Client: How does a binder cover a site where nonpolar side chains and exposed backbone lie among charges of both signs? My target is a tRNA-uridine aminocarboxypropyltransferase from Pseudobdellovibrionaceae.

Its sequence is: MLQRKRKTKSPCPECFLHPNLCICEVITSIQTKAKLSLIVHAKELKRTTNTGRLALKVLENSQMIVRGQNREPVDLSPLINDDYQSLLFFPADDAVQLTESFIKNISKPIHLLVPDGNWRQASKVAIRHPELKTLPRVMITKPNMAREHLRAESSEIGMATLQAIAEAFRIIEGETSYELLMKVYRAKLENTLKGRGQQSRVSIDPAGSIS

My starting 94-residue minibinder is: MSKFEKKVEKSLEMSDEEYEEFRDYVGAILMDMWWYVLLNFSNDPNLGEFLQFLFKFKKADKMTRKEYKKLLKEMTKFLKENMPEVYEEYIVGN

Predicted structure:
């Protein structure tokens, strides 16, 4: 189980850390051709460990879409327009790999739609929003080459989604986007653990080899 | 027993409100675990069997508490025996 986390009494409204541990001033933003839309259930808005929204502070061409506030489903059709190729980014049995070769076949800039939050809510987005049914579904898998096993607490579900967004933007935009997103990922993880009196157990093989 | 495993054992006795919180707690673990495995263990020979558990969890809203508990225990045993780093990070670490 998670070490029972205490909520910071007056947390930063952007990064949710104690003001003395706030990471917001180290966040560098970047303009990208690709667009990011995080699709988040209203129940997840108050979760202080939901860090997928930190991607929105790095990527200027981005937004959050809140679903589940009302009984009527929000209409997601406006997210789909001809200026972009929209892709639904979520691990599913019908998802294809998001690769450089997949991207080469797409002449429009990518609009990455990312269900975020806990599995219970995020996995239902495609079912609850049939307007997304025709979108290509993509995911990313990676072998453990660098042994960067950043410890993730269960209540920090956005940590893995943030890493996944970074990997996707590595492919669709390049290394600069990846590095800026991963910088925020590491800063948030490290300062979250400092606030709990813990240290990150990041294990990086000094050889750094990919075998 | 980890705190995760203790909650699983007590899940049949929870109030409806506590059970909904338990379902959300598990959902948070599964979401993070799913991406963690895909992003770090795609070459693991057990990946296919791991994915079958997560596909079963897509139907969890239709499960009784007993069925859900059984599925969680089966996944936990699978992880402990076959993917111990994942077990340590997500079952023991929770």
């Amino acid at each position: 189980m998670l070490q029972r986390k205490r909520k910071t009494k007056s947390p930063c409204p952007e990064c949710f850390l104690h003001p003395n541990l706030c990471i917001c001033e180290v966040i560098t933003s970047i303009q990208t051709k690709a667009k990011l839309s995080l699709i988040v259930h209203a129940k997840e808005l108050k979760r202080t460990t939901n860090t997928g929204r930190l991607a929105l502070k790095v990527l200027e061409n981005s937004q959050m879409i809140v679903r589940g506030q009302n009984r009527e489903p929000v209409d997601l059709s406006p997210l789909i327009n001809d200026d972009y190729q929209s892709l639904l980014f979520f691990p599913a049995d019908d998802a294809v790999q998001l690769t450089e070769s997949f991207i080469k076949n797409i002449s429009k800039p990518i609009h990455l739609l990312v269900p975020d939050g806990n599995w219970r809510q995020a996995s239902k987005v495609a079912i609850r929003h049939p307007e997304l049914k025709t979108l290509p579904r993509v995911m990313i898998t990676k072998p453990n080459m660098a042994r960067e096993h950043l410890r993730a607490e269960s209540s920090e579900i956005g940590m893995a989604t943030l890493q996944a967004i970074a990997e996707a933007f590595r492919i669709i935009e390049g290394e600069t986007s990846y590095e800026l997103l991963m910088k925020v990922y590491r800063a948030k993880l490290e300062n979250t653990l400092k606030g709990r009196g813990q240290q990150s157990r990041v294990s990086i093989d000094p050889a750094g080899s990919i075998s | 027993m980890s705190k995760f495993e203790k909650k699983v054992e007590k899940s049949l006795e929870m109030s409806d409100e506590e059970y909904e919180e338990f379902r959300d707690y598990v959902g948070a673990i599964l979401m993070d675990m799913w991406w963690y495995v895909l992003l770090n263990f795609s070459n693991d020979p057990n990946l296919g069997e791991f994915l079958q558990f997560l596909f079963k969890f897509k139907k969890a809203d239709k499960m009784t508490r007993k069925e859900y508990k059984k599925l969680l225990k089966e996944m936990t045993k699978f992880l402990k025996e076959n993917m111990p780093e994942v077990y340590e990070e997500y079952i023991v670490g929770n």

Consultant: It has to bury the nonpolar surface while finding partners for polar groups that lose their water. All structures and binding effects here are computed, with none tested by experiment. Each step is compared with the template, the best design so far.

Client: What does W34L+N43Y do?

Consultant: It ranks about the same, so the template stays. In binder helix 2, leucine covers the target's Pro91 and Trp119 as tryptophan does. Loop residue 43 loses its contact with target Pro143, with no evident net cost.

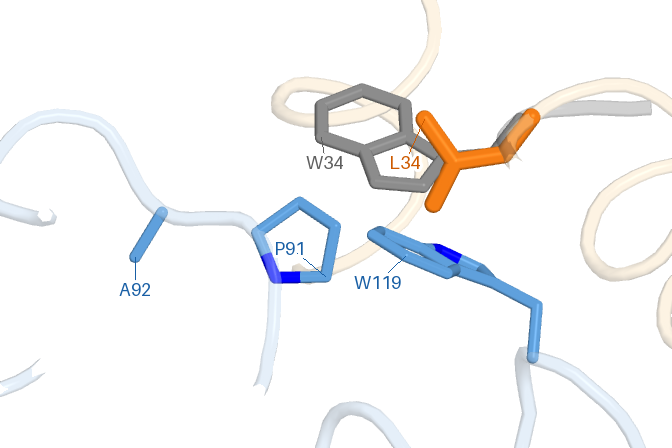
W34L beside target Pro91, Ala92 and Trp119, with the old side chain gray, the new one orange and target residues blue. Here and below, any dashes link polar atoms that lie close in one sampled model; only those that persist from model to model count as bonds in the text.

Client: And N40Q, in helix 2?

Consultant: Predicted affinity is essentially unchanged. A backbone hydrogen bond to target Lys142 disappears, and the longer amide only grazes the target's His149 and Gln163. Asparagine stays.

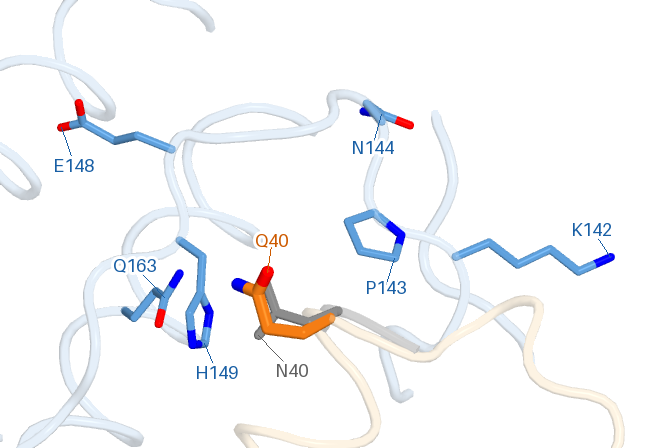
N40Q near target Lys142, His149 and Gln163.

Client: What about K3N, in helix 1?

Consultant: The ranking holds steady. Lysine merely brushes target Leu2 and asparagine finds no lasting partner, so there seems little to lose here.

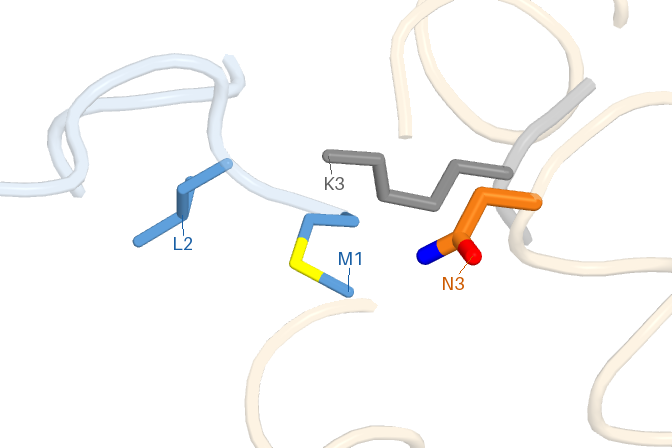
K3N beside target Met1 and Leu2.

Client: How does G27F fare, in helix 2?

Consultant: It is predicted to bind far more weakly and is dropped. The binder's Gly27 makes a backbone-to-backbone hydrogen bond with target Trp119. Such a close approach probably leaves no room for a ring, though the mutant cannot be placed reliably enough to show a clash.

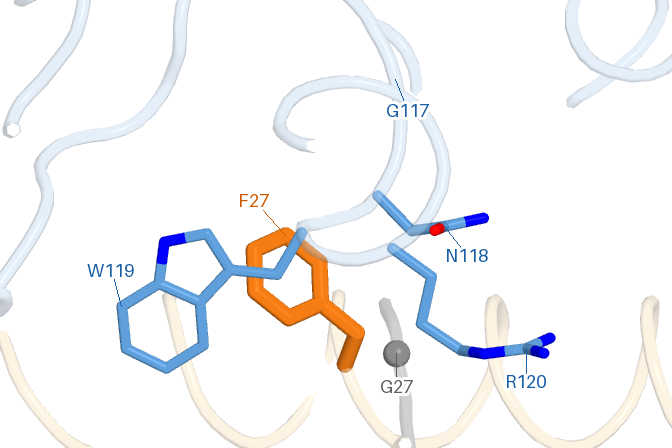
G27F with target Gly117, Asn118, Trp119 and Arg120.

Client: And N94S, at the binder's C-terminus?

Consultant: It ranks level with the template and is set aside. Asparagine has no stable target contact, and serine only skims target Glu153.

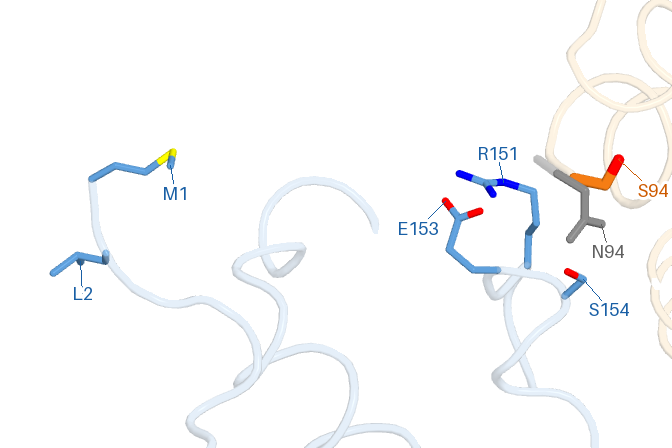
N94S near target Arg151, Glu153 and Ser154.

Client: What happens with E89K, in helix 5?

Consultant: This step brings a large predicted gain and becomes the template. Glutamate hardly reaches the target's Arg151 and Ala152, whereas lysine hydrogen-bonds to the backbone of its Ser154 and Glu156. Lysine can donate to carbonyl oxygens, which a carboxylate cannot, and its positive charge plausibly suits this acidic stretch. Elsewhere, binder Asn43 gains a bond to the backbone of target Asn144.

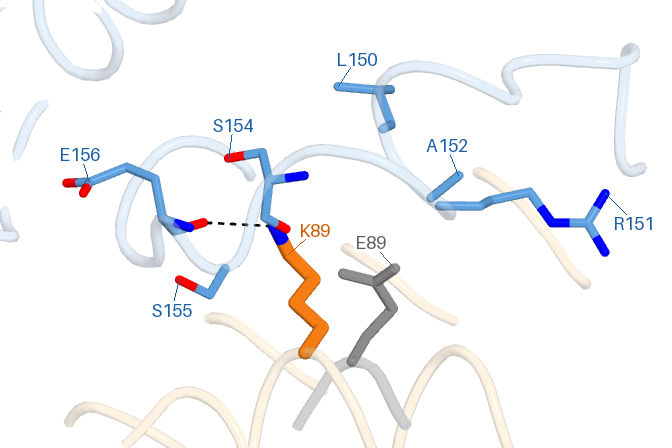
E89K with target Arg151, Ala152, Ser154 and Glu156.

Client: What about F41E, in the loop after helix 2?

Consultant: Predicted binding barely moves, so phenylalanine stays. Its packing against target Arg151 gives way to a salt bridge with the target's Arg147 and a hydrogen bond to its Asn144. These may only repay the lost packing and the cost of stripping water from a charge.

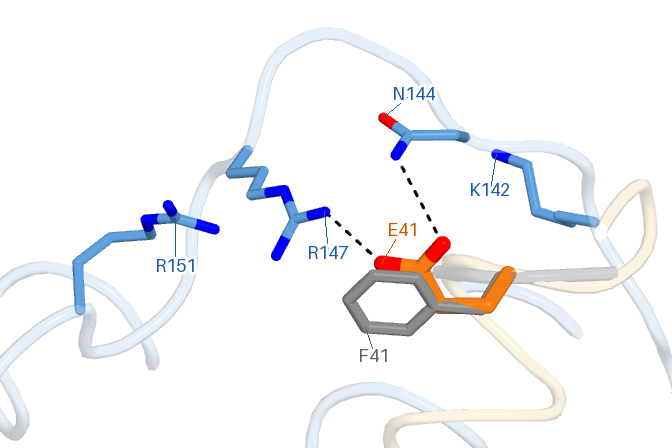
F41E among target Asn144, Arg147 and Arg151.

Client: And S42G+L54M?

Consultant: The pair ranks better, and both mutations enter the template. In the binder loop, Gly42 gives up serine's packing on target Thr141 and Lys142 but keeps the bond between backbones at Lys142. In binder helix 3, Met54 lies against target Trp119, as leucine does. Glycine may ease the turn, or flexible methionine may fit the ring better, but neither is tested alone.

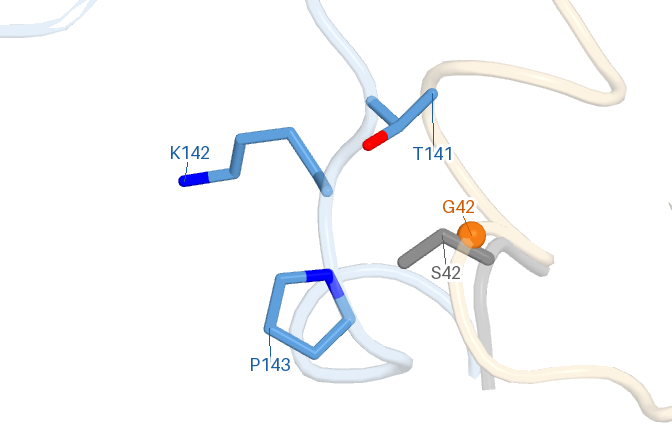
S42G beside target Thr141, Lys142 and Pro143.

Client: How does W34V compare?

Consultant: Predicted affinity is higher, making this the template. Valine touches the same target residues as tryptophan, Pro91 and Trp119, so a large ring appears unnecessary. Binder Asp24 also regains a salt bridge with target Lys43. Leucine keeps the same packing partners without a gain, but in a different template and alongside N43Y, so the contacts leave valine's advantage unclear.

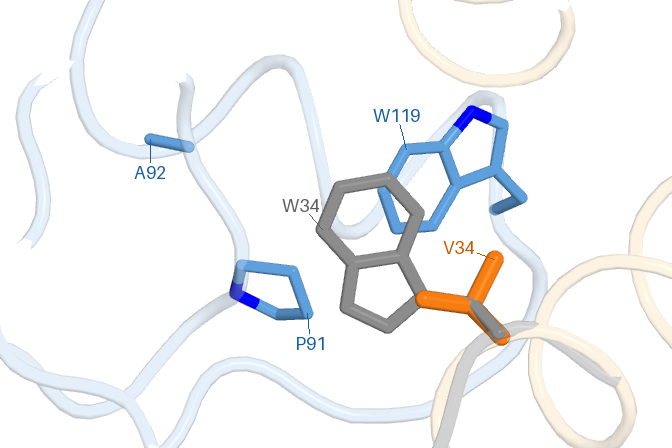
W34V with target Pro91, Ala92 and Trp119.

Client: What does F55I do, in helix 3?

Consultant: It ranks no higher or lower to speak of. Phenylalanine rests on target Ala92 and Asp93, while isoleucine reaches only Asp93, suggesting that the ring is dispensable.

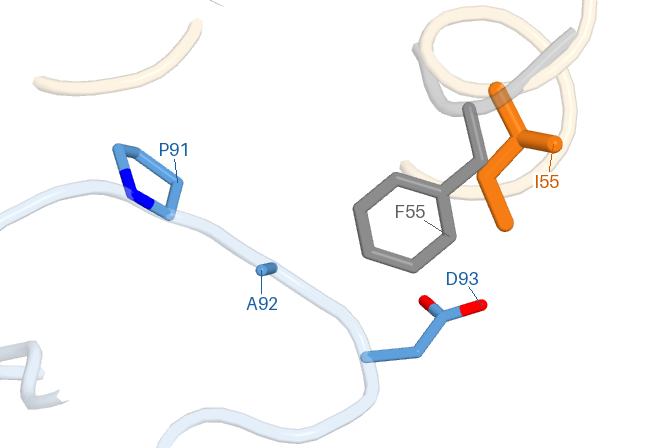
F55I beside target Pro91, Ala92 and Asp93.

Client: And F55Y?

Consultant: There is no clear predicted gain or loss. Tyrosine keeps both of phenylalanine's contacts, and its hydroxyl adds no new bond.

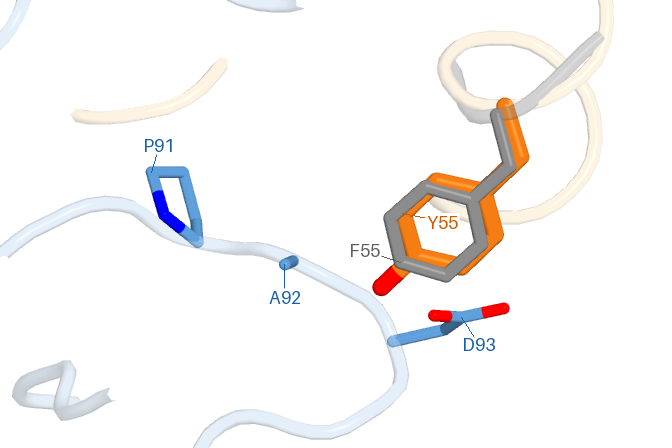
F55Y near target Pro91, Ala92 and Asp93.

Client: What about M31F, in the middle of helix 2?

Consultant: The rank is much the same, and methionine stays. Both side chains lie along target Gly117, Asn118 and Trp119. The ring adds the target's Pro115, Asp116 and Ala122 but leaves its Phe90, so touching more residues need not improve a design.

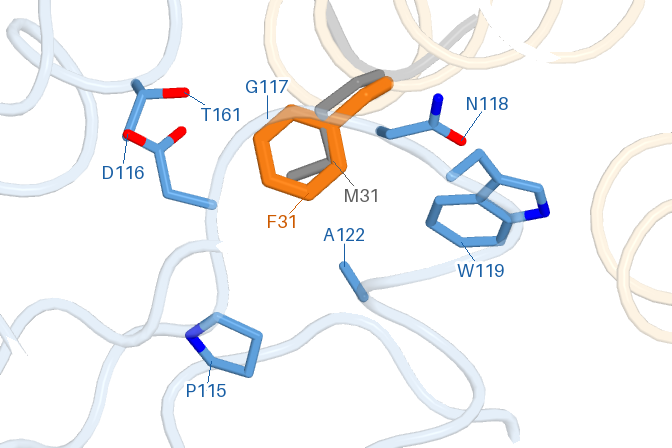
M31F among target Pro115, Asp116, Trp119 and Ala122.

Client: How does L38G+F57V fare?

Consultant: It ranks worse and is not kept. Binder residue 38 retains its backbone bond to target Lys142 but loses leucine's packing on the target's Pro91 and Thr141. Binder residue 57, in helix 3, only grazes target Trp119 either way. Lost packing and glycine's poor helix propensity are the likelier causes, although this step does not separate the two mutations.

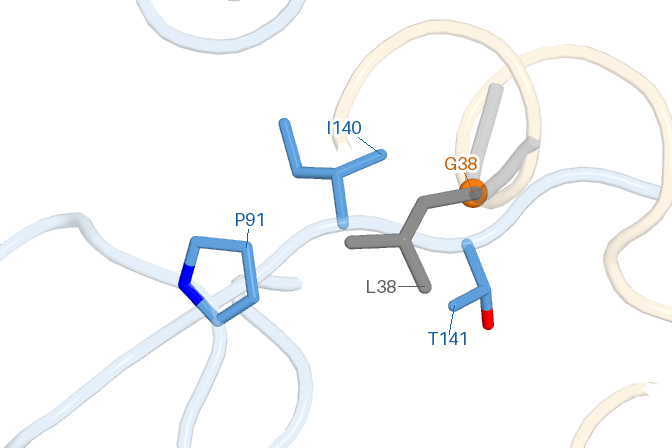
L38G with target Pro91, Ile140 and Thr141.

Client: And F55R?

Consultant: Predicted affinity stays about level, so phenylalanine remains. Arginine exchanges packing on target Ala92 and Asp93 for a salbridge to Asp93. With isoleucine and tyrosine also neutral, this position looks tolerant of quite different chemistry.

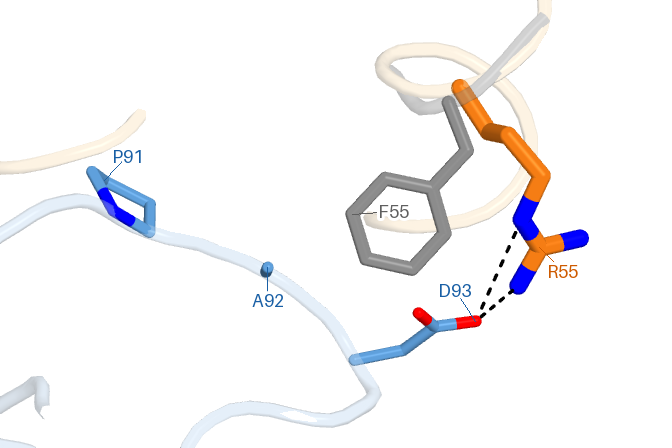
F55R beside target Pro91, Ala92 and Asp93.

Client: What happens with E20P+R23V, early in helix 2?

Consultant: It ranks alongside the template, which stands. Proline removes glutamate's salt bridges to target Lys43 and Arg120, while valine removes a positive charge close to that arginine. Binder Asp61 loses its bridge to target Arg120 too. Lost attraction and relieved repulsion may cancel, or these charges may simply matter little.

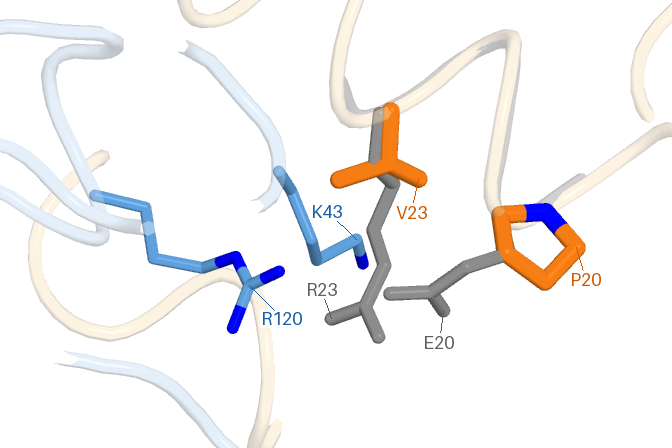
E20P+R23V near target Lys43 and Arg120.

Client: And R23K+Y36F, also in helix 2?

Consultant: The prediction is practically unchanged, and neither is kept. Lysine still sets a positive charge against target Arg120. Phenylalanine packs against target Leu150, which tyrosine only brushes, but the pair shows no net benefit.

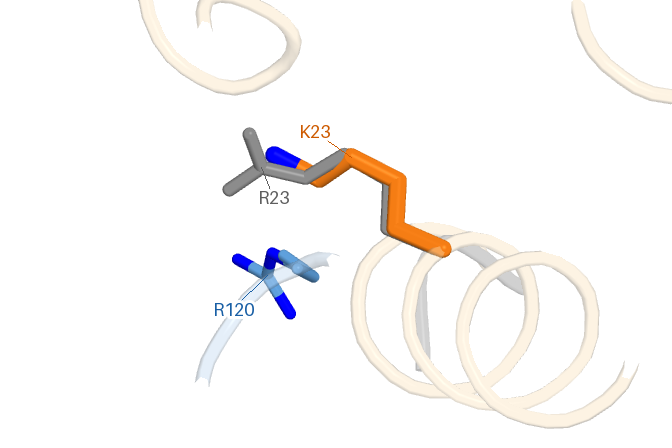
R23K beside target Arg120.

Client: Which design ranks highest overall?

Consultant: The one carrying W34V+S42G+L54M+E89K. It is predicted to bind far more tightly than the start, with a confidently modeled interface.

Its sequence is: MSKFEKKVEKSLEMSDEEYEEFRDYVGAILMDMVWYVLLNFGNDPNLGEFLQFMFKFKKADKMTRKEYKKLLKEMTKFLKENMPEVYEKYIVGN

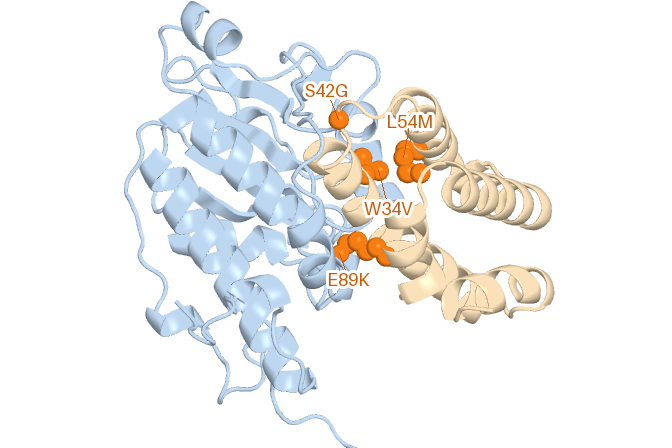
The final complex, with the target pale blue, the binder pale orange and side chains that differ from the start as orange spheres.

Client: So what does this target want from a binder?

Consultant: The predictions favor a largely nonpolar face on helix 2. The binder's Leu30, Met31 and Val34, joined by Met54 from helix 3, gather around target Trp119. Binder Trp35 and Leu38 cover target Pro91, while binder Leu39 meets target Ala164. Valine is preferred to tryptophan at 34, and Gly42 and Met54 are favored as a pair.

They also favor hydrogen bonds to the target's backbone, made by binder Gly27, Asp32, Leu38, Gly42 and Lys89. Lysine at 89 brings the largest predicted gain, whereas the roles of Asp32 and Trp35 rest on modeled contacts alone.

They argue against bulk at binder position 27, glutamate at 89 and, less certainly, removing the side chain at 38. New salt bridges from 41 or 55 are tolerated but offer no predicted advantage over the packing they replace.